The target is a C40 family peptidase from Actinomycetes, possibly a single domain of it.

Target sequence: MGPLGDRIVSTAASFEGTPYVYGATGPSSFDCSGFTSYVFKKMGISLPRTAQQQYDAVQHISKSQAQPGDLVFMGGSDSIYHVAIYAGNNKIWTAPEPGESVKLGNMFGDVSFGRAR

Starting nanobody sequence, numbered sequentially along the chain: QVQLQESGGGLVQAGESLRLSCAASGGTSSVYALGWFRQAPGKEREFVASIRRSGSRRYAMDFVKGRFTISRDNSKNTLYLQMNSLKPEDTAVYYCAANVFPYGFIDPRAYNYWGQGTQVTVSS

A model of the two together, with the target as the first chain:
């Protein structure tokens, strides 16, 4: 687990309780990819706006290679509908959906992993 | 496998109301949420409203808030969309949809099961 990954996860966790709002990019509210973009921006890493664009832009890695601070994508490779920050131990930091807030949550369904430099 | 069938569409004049129904059958115990989407000619399918299977939360997009109400009758496995104060801009094919997992329920790509759609046409 690298120091950058630790900083990404701790930064993600610092937004726990921030409301989900569709289209929001932070810091007062987020959608899923707005959350990942904002957290990575604080690390000096630029991510594209949408979950699909983030998937297309990052190095794809296996679950066995995944470390805390990597990105987790939900959906098919051409139909990504959600993105979150891997927290290790099959957990994610996510801006989940309207009516909820940023939280440490579970992964559901088949997921893929990506690493931003 | 969940099967969904919409009904209740038709031609109405602006300002009138319609009630859409969606009958759900099959393995509905696996469903996380049910929703309505619409697609006008030449546009992408867009989210309208959803309700969790538990019935505990409802969400509707701002462009229909106050005019459209989503509801369900658990005893009949039926989802409804009450559409009041209809405008020509509401003209579209309306789809009932169901997903299995949380997250991203505004995005049609998160939905596993779809009905065939019902046409709503609102004339001026």
């Amino acid at each position: 687990m690298g120091p950058l990954g630790d900083r990404i996860v701790s930064t993600a966790a610092s937004f726990e309780g921030t409301p989900y709002v569709y289209g929001a990019t932070g810091p007062s509210s987020f959608d899923c990819s707005g959350f990942t973009s904002y957290v990575f921006k604080k690390m000096g890493i630029s991510l594209p706006r949408t979950a699909q664009q983030q998937y297309d832009a990052v190095q794809h890695i296996s679950k066995s290679q995944a470390q805390p601070g990597d990105l987790v994508f939900m959906g098919g490779s051409d139909s990504i509908y959600h993105v979150a920050i891997y927290a290790g131990n099959n957990k994610i930091w996510t801006a989940p959906e309207p009516g909820e807030s940023v939280k440490l949550g579970n992964m559901f369904g088949d997921v893929s992993f990506g690493r931003a430099r | 496998q969940v099967q969904l069938q919409e009904s209740g569409g038709g031609l109405v004049q602006a300002g009138e109301s319609l009630r859409l129904s969606c009958a759900a059958s099959g393995g509905t115990s696996s469903v996380y949420a049910l929703g309505w989407f619409r697609q006008a000619p030449g546009k992408e399918r867009e989210f309208v409203a959803s309700i969790r299977r538990s019935g505990s939360r409802r969400y509707a997009m701002d462009f229909v808030k106050g005019r459209f109400t989503i509801s369900r009758d658990n005893s009949k496995n039926t989802l409804y969309l009450q559409m009041n104060s209809l405008k020509p801009e509401d003209t579209a094919v309306y789809y009932c949809a169901a997903n299995v997992f949380p997250y991203g329920f505004i995005d049609p790509r998160a939905y596993n099961y779809w009905g065939q759609g019902t046409q709503v046409t609102v004339s001026s």

All structures and binding changes described here are computational predictions, not measurements.

In the first step, the binder is altered by R52Y+Y103P, and its predicted grip on the target loosens sharply. Arg52 in CDR2 originally forms salt bridges with target Glu97 and Glu100. Tyr103 in CDR3 occupies a pocket lined by target Met74, His82, Ile92, Thr94, Pro96 and Phe108, and hydrogen-bonds to Glu97 and the Asn106 backbone. The variant cannot be placed reliably, and losing either the charge or the ring could be responsible.

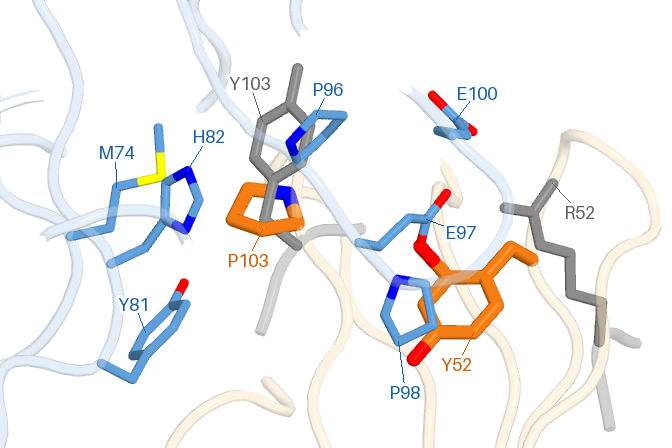
R52Y+Y103P near target Met74, His82, Glu97 and Glu100, with old side chains gray, new ones orange and target residues blue. Only one of the repeated predictions is pictured each time, with dashes for its possible hydrogen bonds; the discussion ignores those that don't recur across predictions.

The P102I variant's predicted affinity falls steeply. Pro102 in CDR3 rests against target Phe108, whereas the isoleucine variant yields no dependable complex. A branched side chain may be hard to accommodate just before Tyr103.

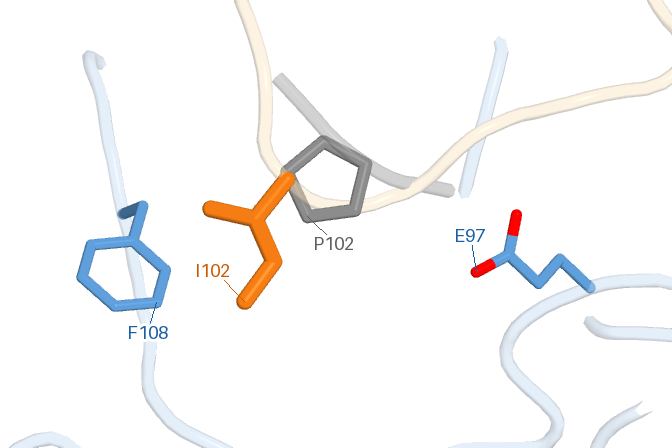
P102I with target Glu97 and Phe108.

D107H has essentially no effect on predicted binding. Both side chains at this CDR3 position touch target Tyr81, and the starting design remains the current lead.

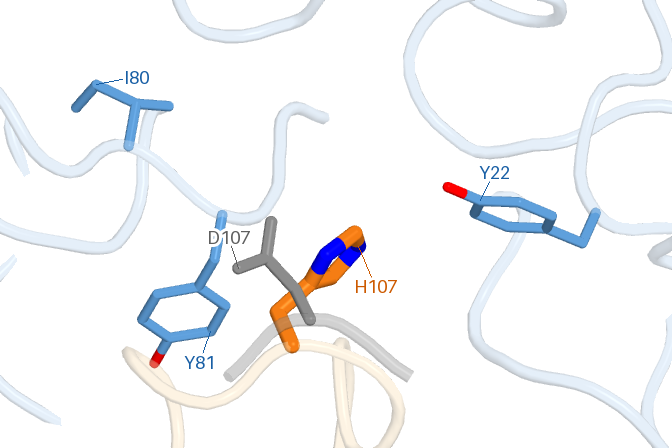
D107H with target Tyr22, Ile80 and Tyr81.

With R57Y+V100L, the binder's modelled grip tightens. In CDR2, Tyr57 gives up the arginine's salt bridge to target Glu100 but keeps the hydrogen bond to the Gly99 backbone, and its ring lies against Pro98 and Gly99. Binder Arg52 gains a hydrogen bond to the target's Pro98 backbone. A flat ring plausibly suits this proline-glycine surface. Neither valine nor leucine at CDR3 position 100 makes lasting contact, though an indirect contribution is possible. Both substitutions enter the current lead.

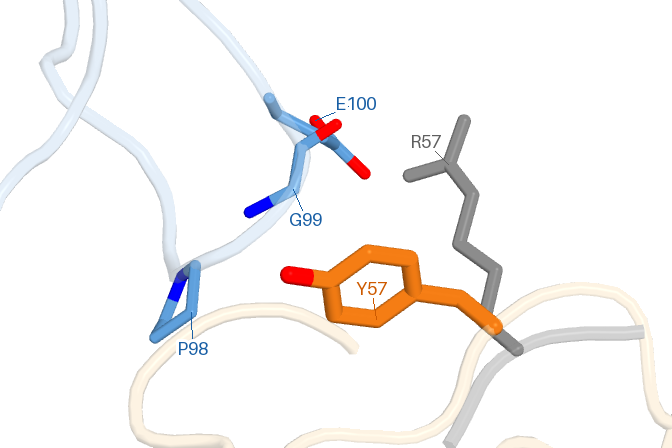
R57Y with target Pro98, Gly99 and Glu100.

The F101S variant's computed affinity is roughly maintained. In CDR3, Phe101 contacts target Phe108 and Gly109, while serine still reaches Phe108 and hydrogen-bonds to Tyr81. This gain may be offset elsewhere, as binder Tyr103 loses its backbone hydrogen bond to target Glu97 and binder Ile106 leaves target Pro98. The substitution is not kept.

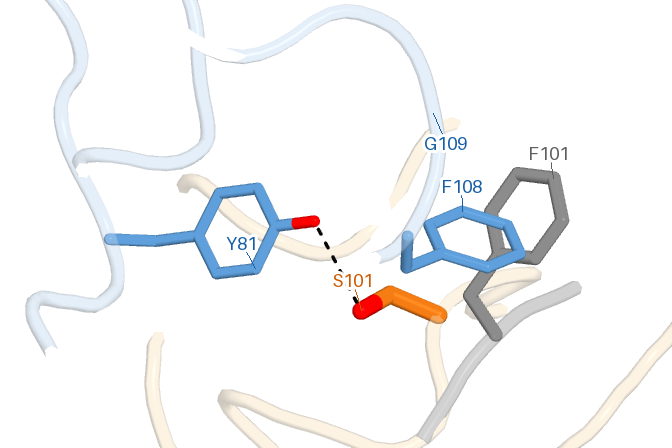
F101S with target Tyr81, Phe108 and Gly109.

Y103F greatly weakens predicted binding. Phenylalanine touches the same pocket residues as tyrosine, but without the hydroxyl it forms no hydrogen bond to the target's Asn106 backbone. That bond therefore appears central to the pocket interaction.

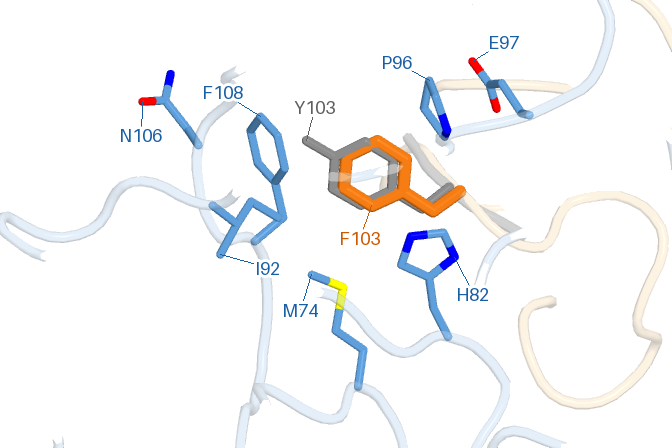
Y103F with target Met74, His82, Asn106 and Phe108.

The binder is again altered by D107H, and this time its predicted grip tightens. The contact is still with target Tyr81, so the contacts do not explain the difference from the earlier step. Histidine may suit an aromatic neighbor better than aspartate does, but any benefit seems to depend on the surrounding sequence. His107 joins the current lead.

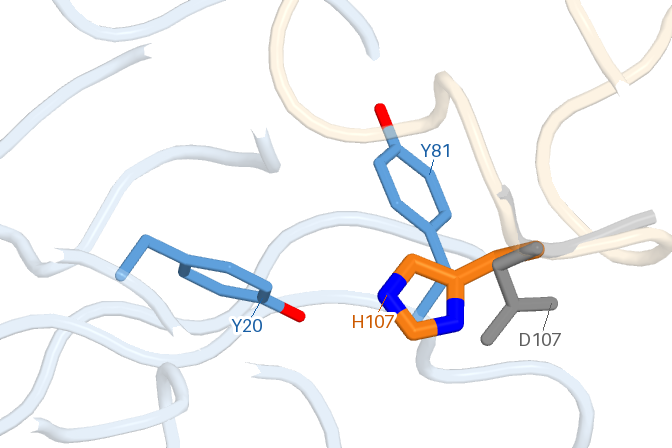
D107H with target Tyr20 and Tyr81.

For Y57N+Y103K, expected affinity drops sharply, and no credible binding arrangement emerges. Asparagine removes the ring that covers target Pro98 and Gly99, while lysine puts a flexible, charged chain in place of the pocket tyrosine. Given the Y103F result, the latter could suffice, although this step does not separate the two.

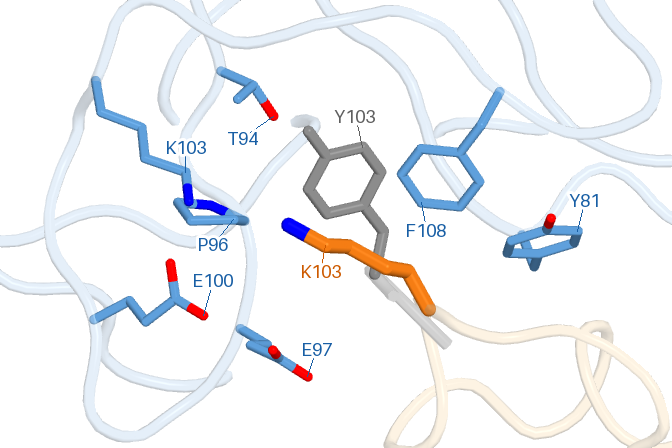
Y57N+Y103K, shown at Y103K with target Tyr81, Thr94, Pro96 and Phe108.

N99R improves predicted binding. Asn99 in CDR3 has no persistent partner, whereas the longer, positively charged arginine forms a salt bridge with target Glu97, the likely source of the gain. Binder Tyr32 in CDR1 adds a hydrogen bond to target Glu100, and binder Phe105 shifts from Glu97 to the target's Tyr20 and Tyr22. Binder Phe101 and Ile106 lose touch with target Gly109 and Pro98, respectively. Arg99 is carried forward.

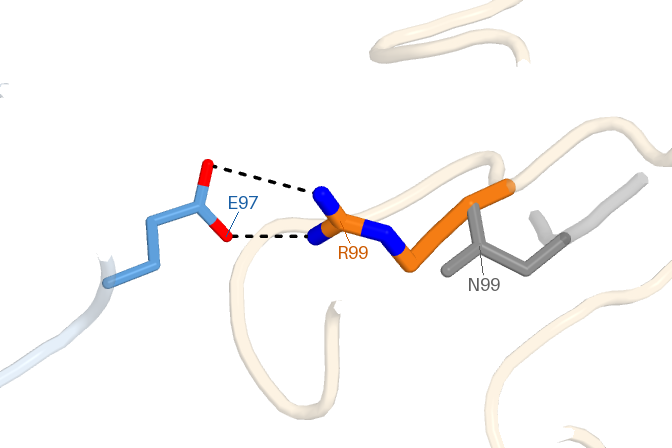
N99R with target Glu97.

Under G104V+R109L, both in CDR3, the computed grip loosens greatly. Gly104 only grazes target Tyr81 and His82, while valine presses against both and makes a backbone hydrogen bond with Pro96. Leu109 touches target Ser79 as the arginine does, and binder Tyr32 loses its bond to target Glu100. Crowding at position 104 is a possible cause, but this pair alone cannot establish it.

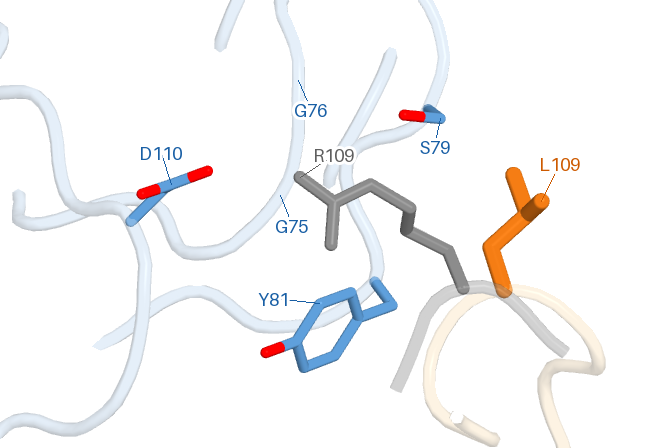
G104V+R109L, shown at R109L with target Gly76, Ser79 and Tyr81.

The Y103H variant's predicted affinity decreases. Histidine stays in the pocket and hydrogen-bonds to target Thr94, but reaches neither Ile92 nor the Asn106 backbone. Binder Tyr32 also loses its hydrogen bond to target Glu97. The new polar contact may partly compensate, since the decline is milder than with phenylalanine in an earlier lead.

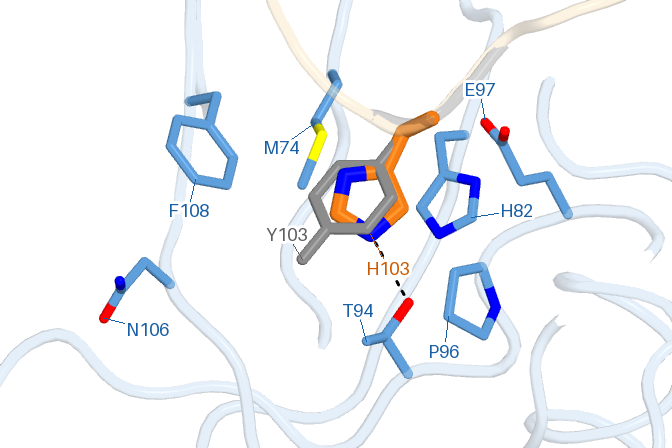
Y103H with target His82, Thr94, Asn106 and Phe108.

G104D weakens modelled binding. Unlike glycine, aspartate hydrogen-bonds to target Tyr20 and His82, touches Cys32 and makes a backbone hydrogen bond with Pro96. However, binder Tyr32 loses its bonds to target Glu97 and Glu100, and the bond to the target's Pro98 backbone passes from binder Arg52 to Tyr57. Fitting a side chain here seems to disturb more than it adds.

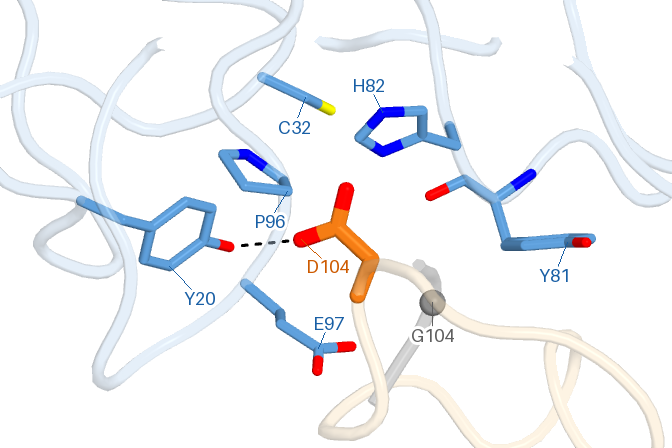
G104D with target Tyr20, Cys32, His82 and Pro96.

The binder is altered by A110L in CDR3, which markedly loosens its expected grip. Leucine contacts target Tyr81 just as alanine does. Binder Tyr103 also comes to touch Tyr81, and binder Arg109 gains a hydrogen bond to the target's Ser79 backbone. These contacts do not account for the loss, though space beside Tyr81 may be limited.

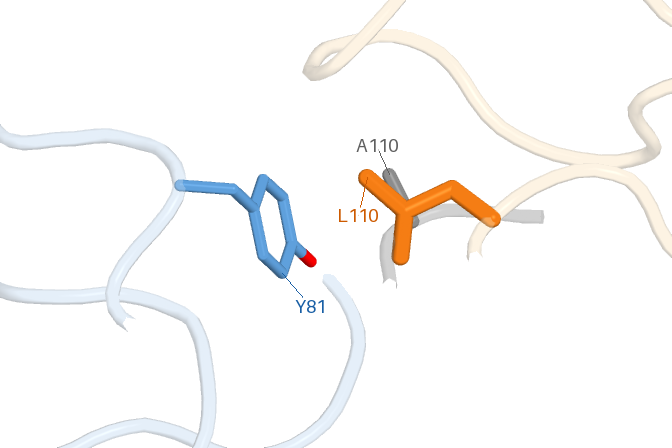
A110L with target Tyr81.

The predicted affinity of the R99N+Y103T variant is much reduced, and its placement on the target is uncertain. Asparagine removes the charge that pairs with target Glu97, and threonine is probably too short to fill the pocket or reach the Asn106 backbone. Both substitutions may contribute.

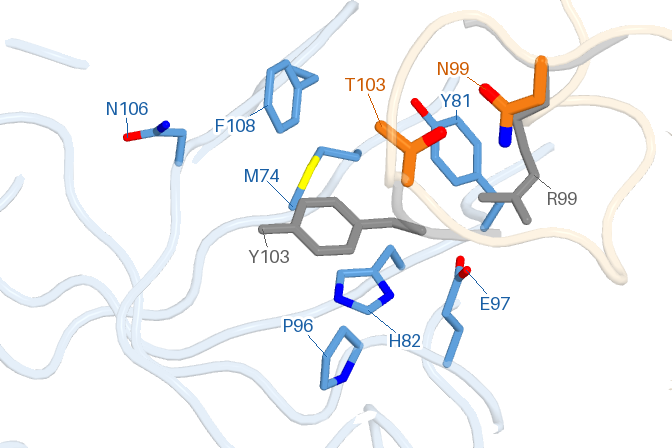
R99N+Y103T laid onto the earlier design's pose, with target Met74, His82, Glu97 and Asn106.

F101S+R109A strengthens predicted binding. Ser101 keeps the phenylalanine's contact with target Phe108 and adds a hydrogen bond to Tyr81, while Ala109 touches Ser79 as the arginine does. Binder Leu100 now reaches target Phe108, and binder Tyr103 gains contact with target Tyr81 and Asn106. Smaller side chains may let CDR3 settle closer. F101S alone is neutral in an earlier lead and R109A is untested alone, so neither can be credited separately. The pair passes into the current lead.

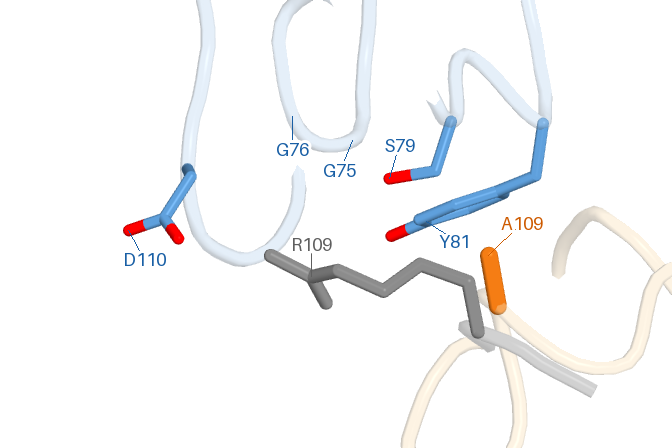
F101S+R109A, shown at R109A with target Gly76, Ser79 and Tyr81.

When the binder is altered by G104V alone, its modelled grip loosens sharply. Valine again pushes against target Tyr81 and His82, which glycine only skims, and makes the backbone hydrogen bond with Pro96. Binder Tyr103 loses contact with target Tyr81, while binder Ala109 gains it. Valine is thus sufficient for a large loss. Together with G104D, this suggests that the site needs glycine's small size or backbone flexibility.

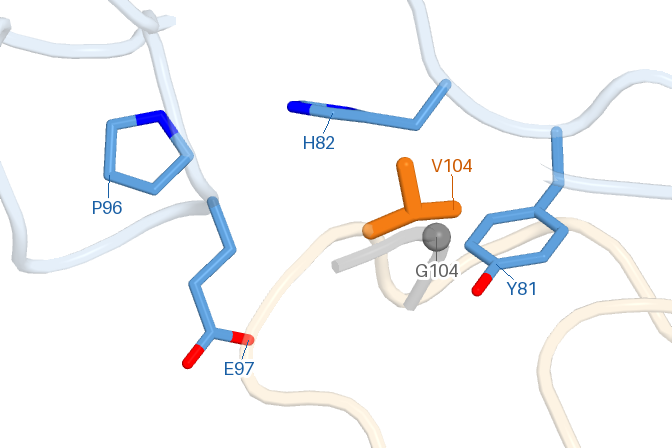
G104V with target Tyr81, His82 and Pro96.

The P102E variant's computed affinity is about the same as that of the current lead. Glutamate exchanges proline's contact with target Phe108 for contact with Pro96 and a salt bridge to Lys103, but sits near the like-charged Glu100. Binder Arg52 loses its salt bridge to that target glutamate, and binder Ser101 parts from target Tyr81. Gains and losses appear to cancel, so proline is kept, although it is evidently not indispensable here.

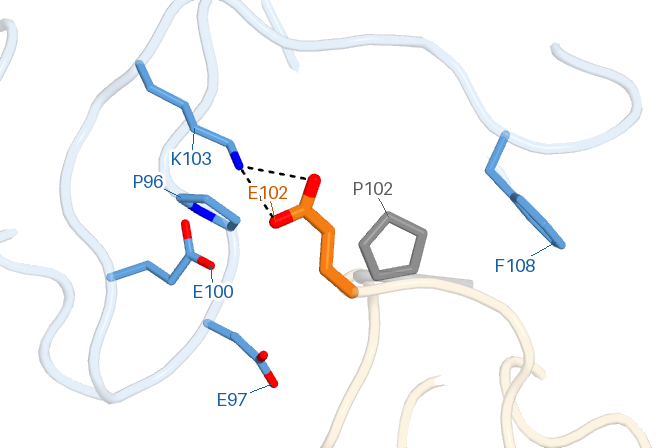
P102E with target Pro96, Glu100, Lys103 and Phe108.

The best design overall carries R57Y+N99R+V100L+F101S+D107H+R109A. Its interface is modelled with confidence, and it is predicted to bind far better than the starting nanobody.

Final sequence: QVQLQESGGGLVQAGESLRLSCAASGGTSSVYALGWFRQAPGKEREFVASIRRSGSYRYAMDFVKGRFTISRDNSKNTLYLQMNSLKPEDTAVYYCAARLSPYGFIHPAAYNYWGQGTQVTVSS

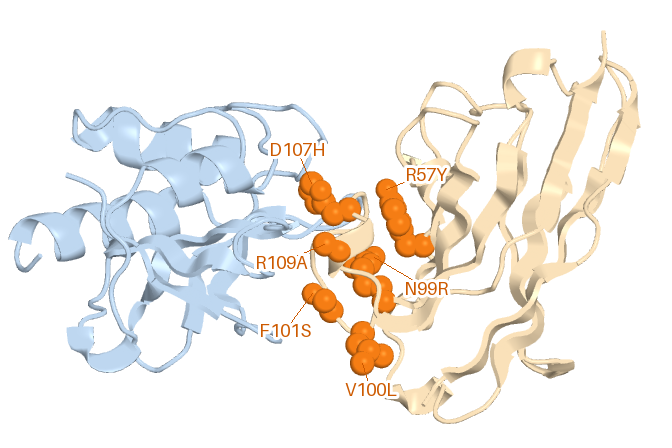
The final complex, with the target pale blue, the binder pale orange and side chains that differ from the start as orange spheres.

Against this target, the predictions favor a tyrosine at binder position 103, filling the pocket around target Met74, His82, Ile92 and Phe108 and hydrogen-bonding to the Asn106 backbone, followed by glycine at 104. The target's acidic Glu97 and Glu100 are well matched by binder Arg52 and Arg99, supported by Tyr32. Binder Tyr57, Tyr59 and Phe105 provide rings to cover target Pro98, and binder Phe105 and Ile106 meet target Tyr22. Along the target's Ser79, Tyr81 and Phe108, the favored binder combination is Leu100, Ser101, Pro102, His107, Ala109 and Ala110, most of them compact. The predictions argue against replacing binder Tyr103, placing valine or aspartate at 104, isoleucine at 102 or leucine at 110, even where a substitution adds contacts.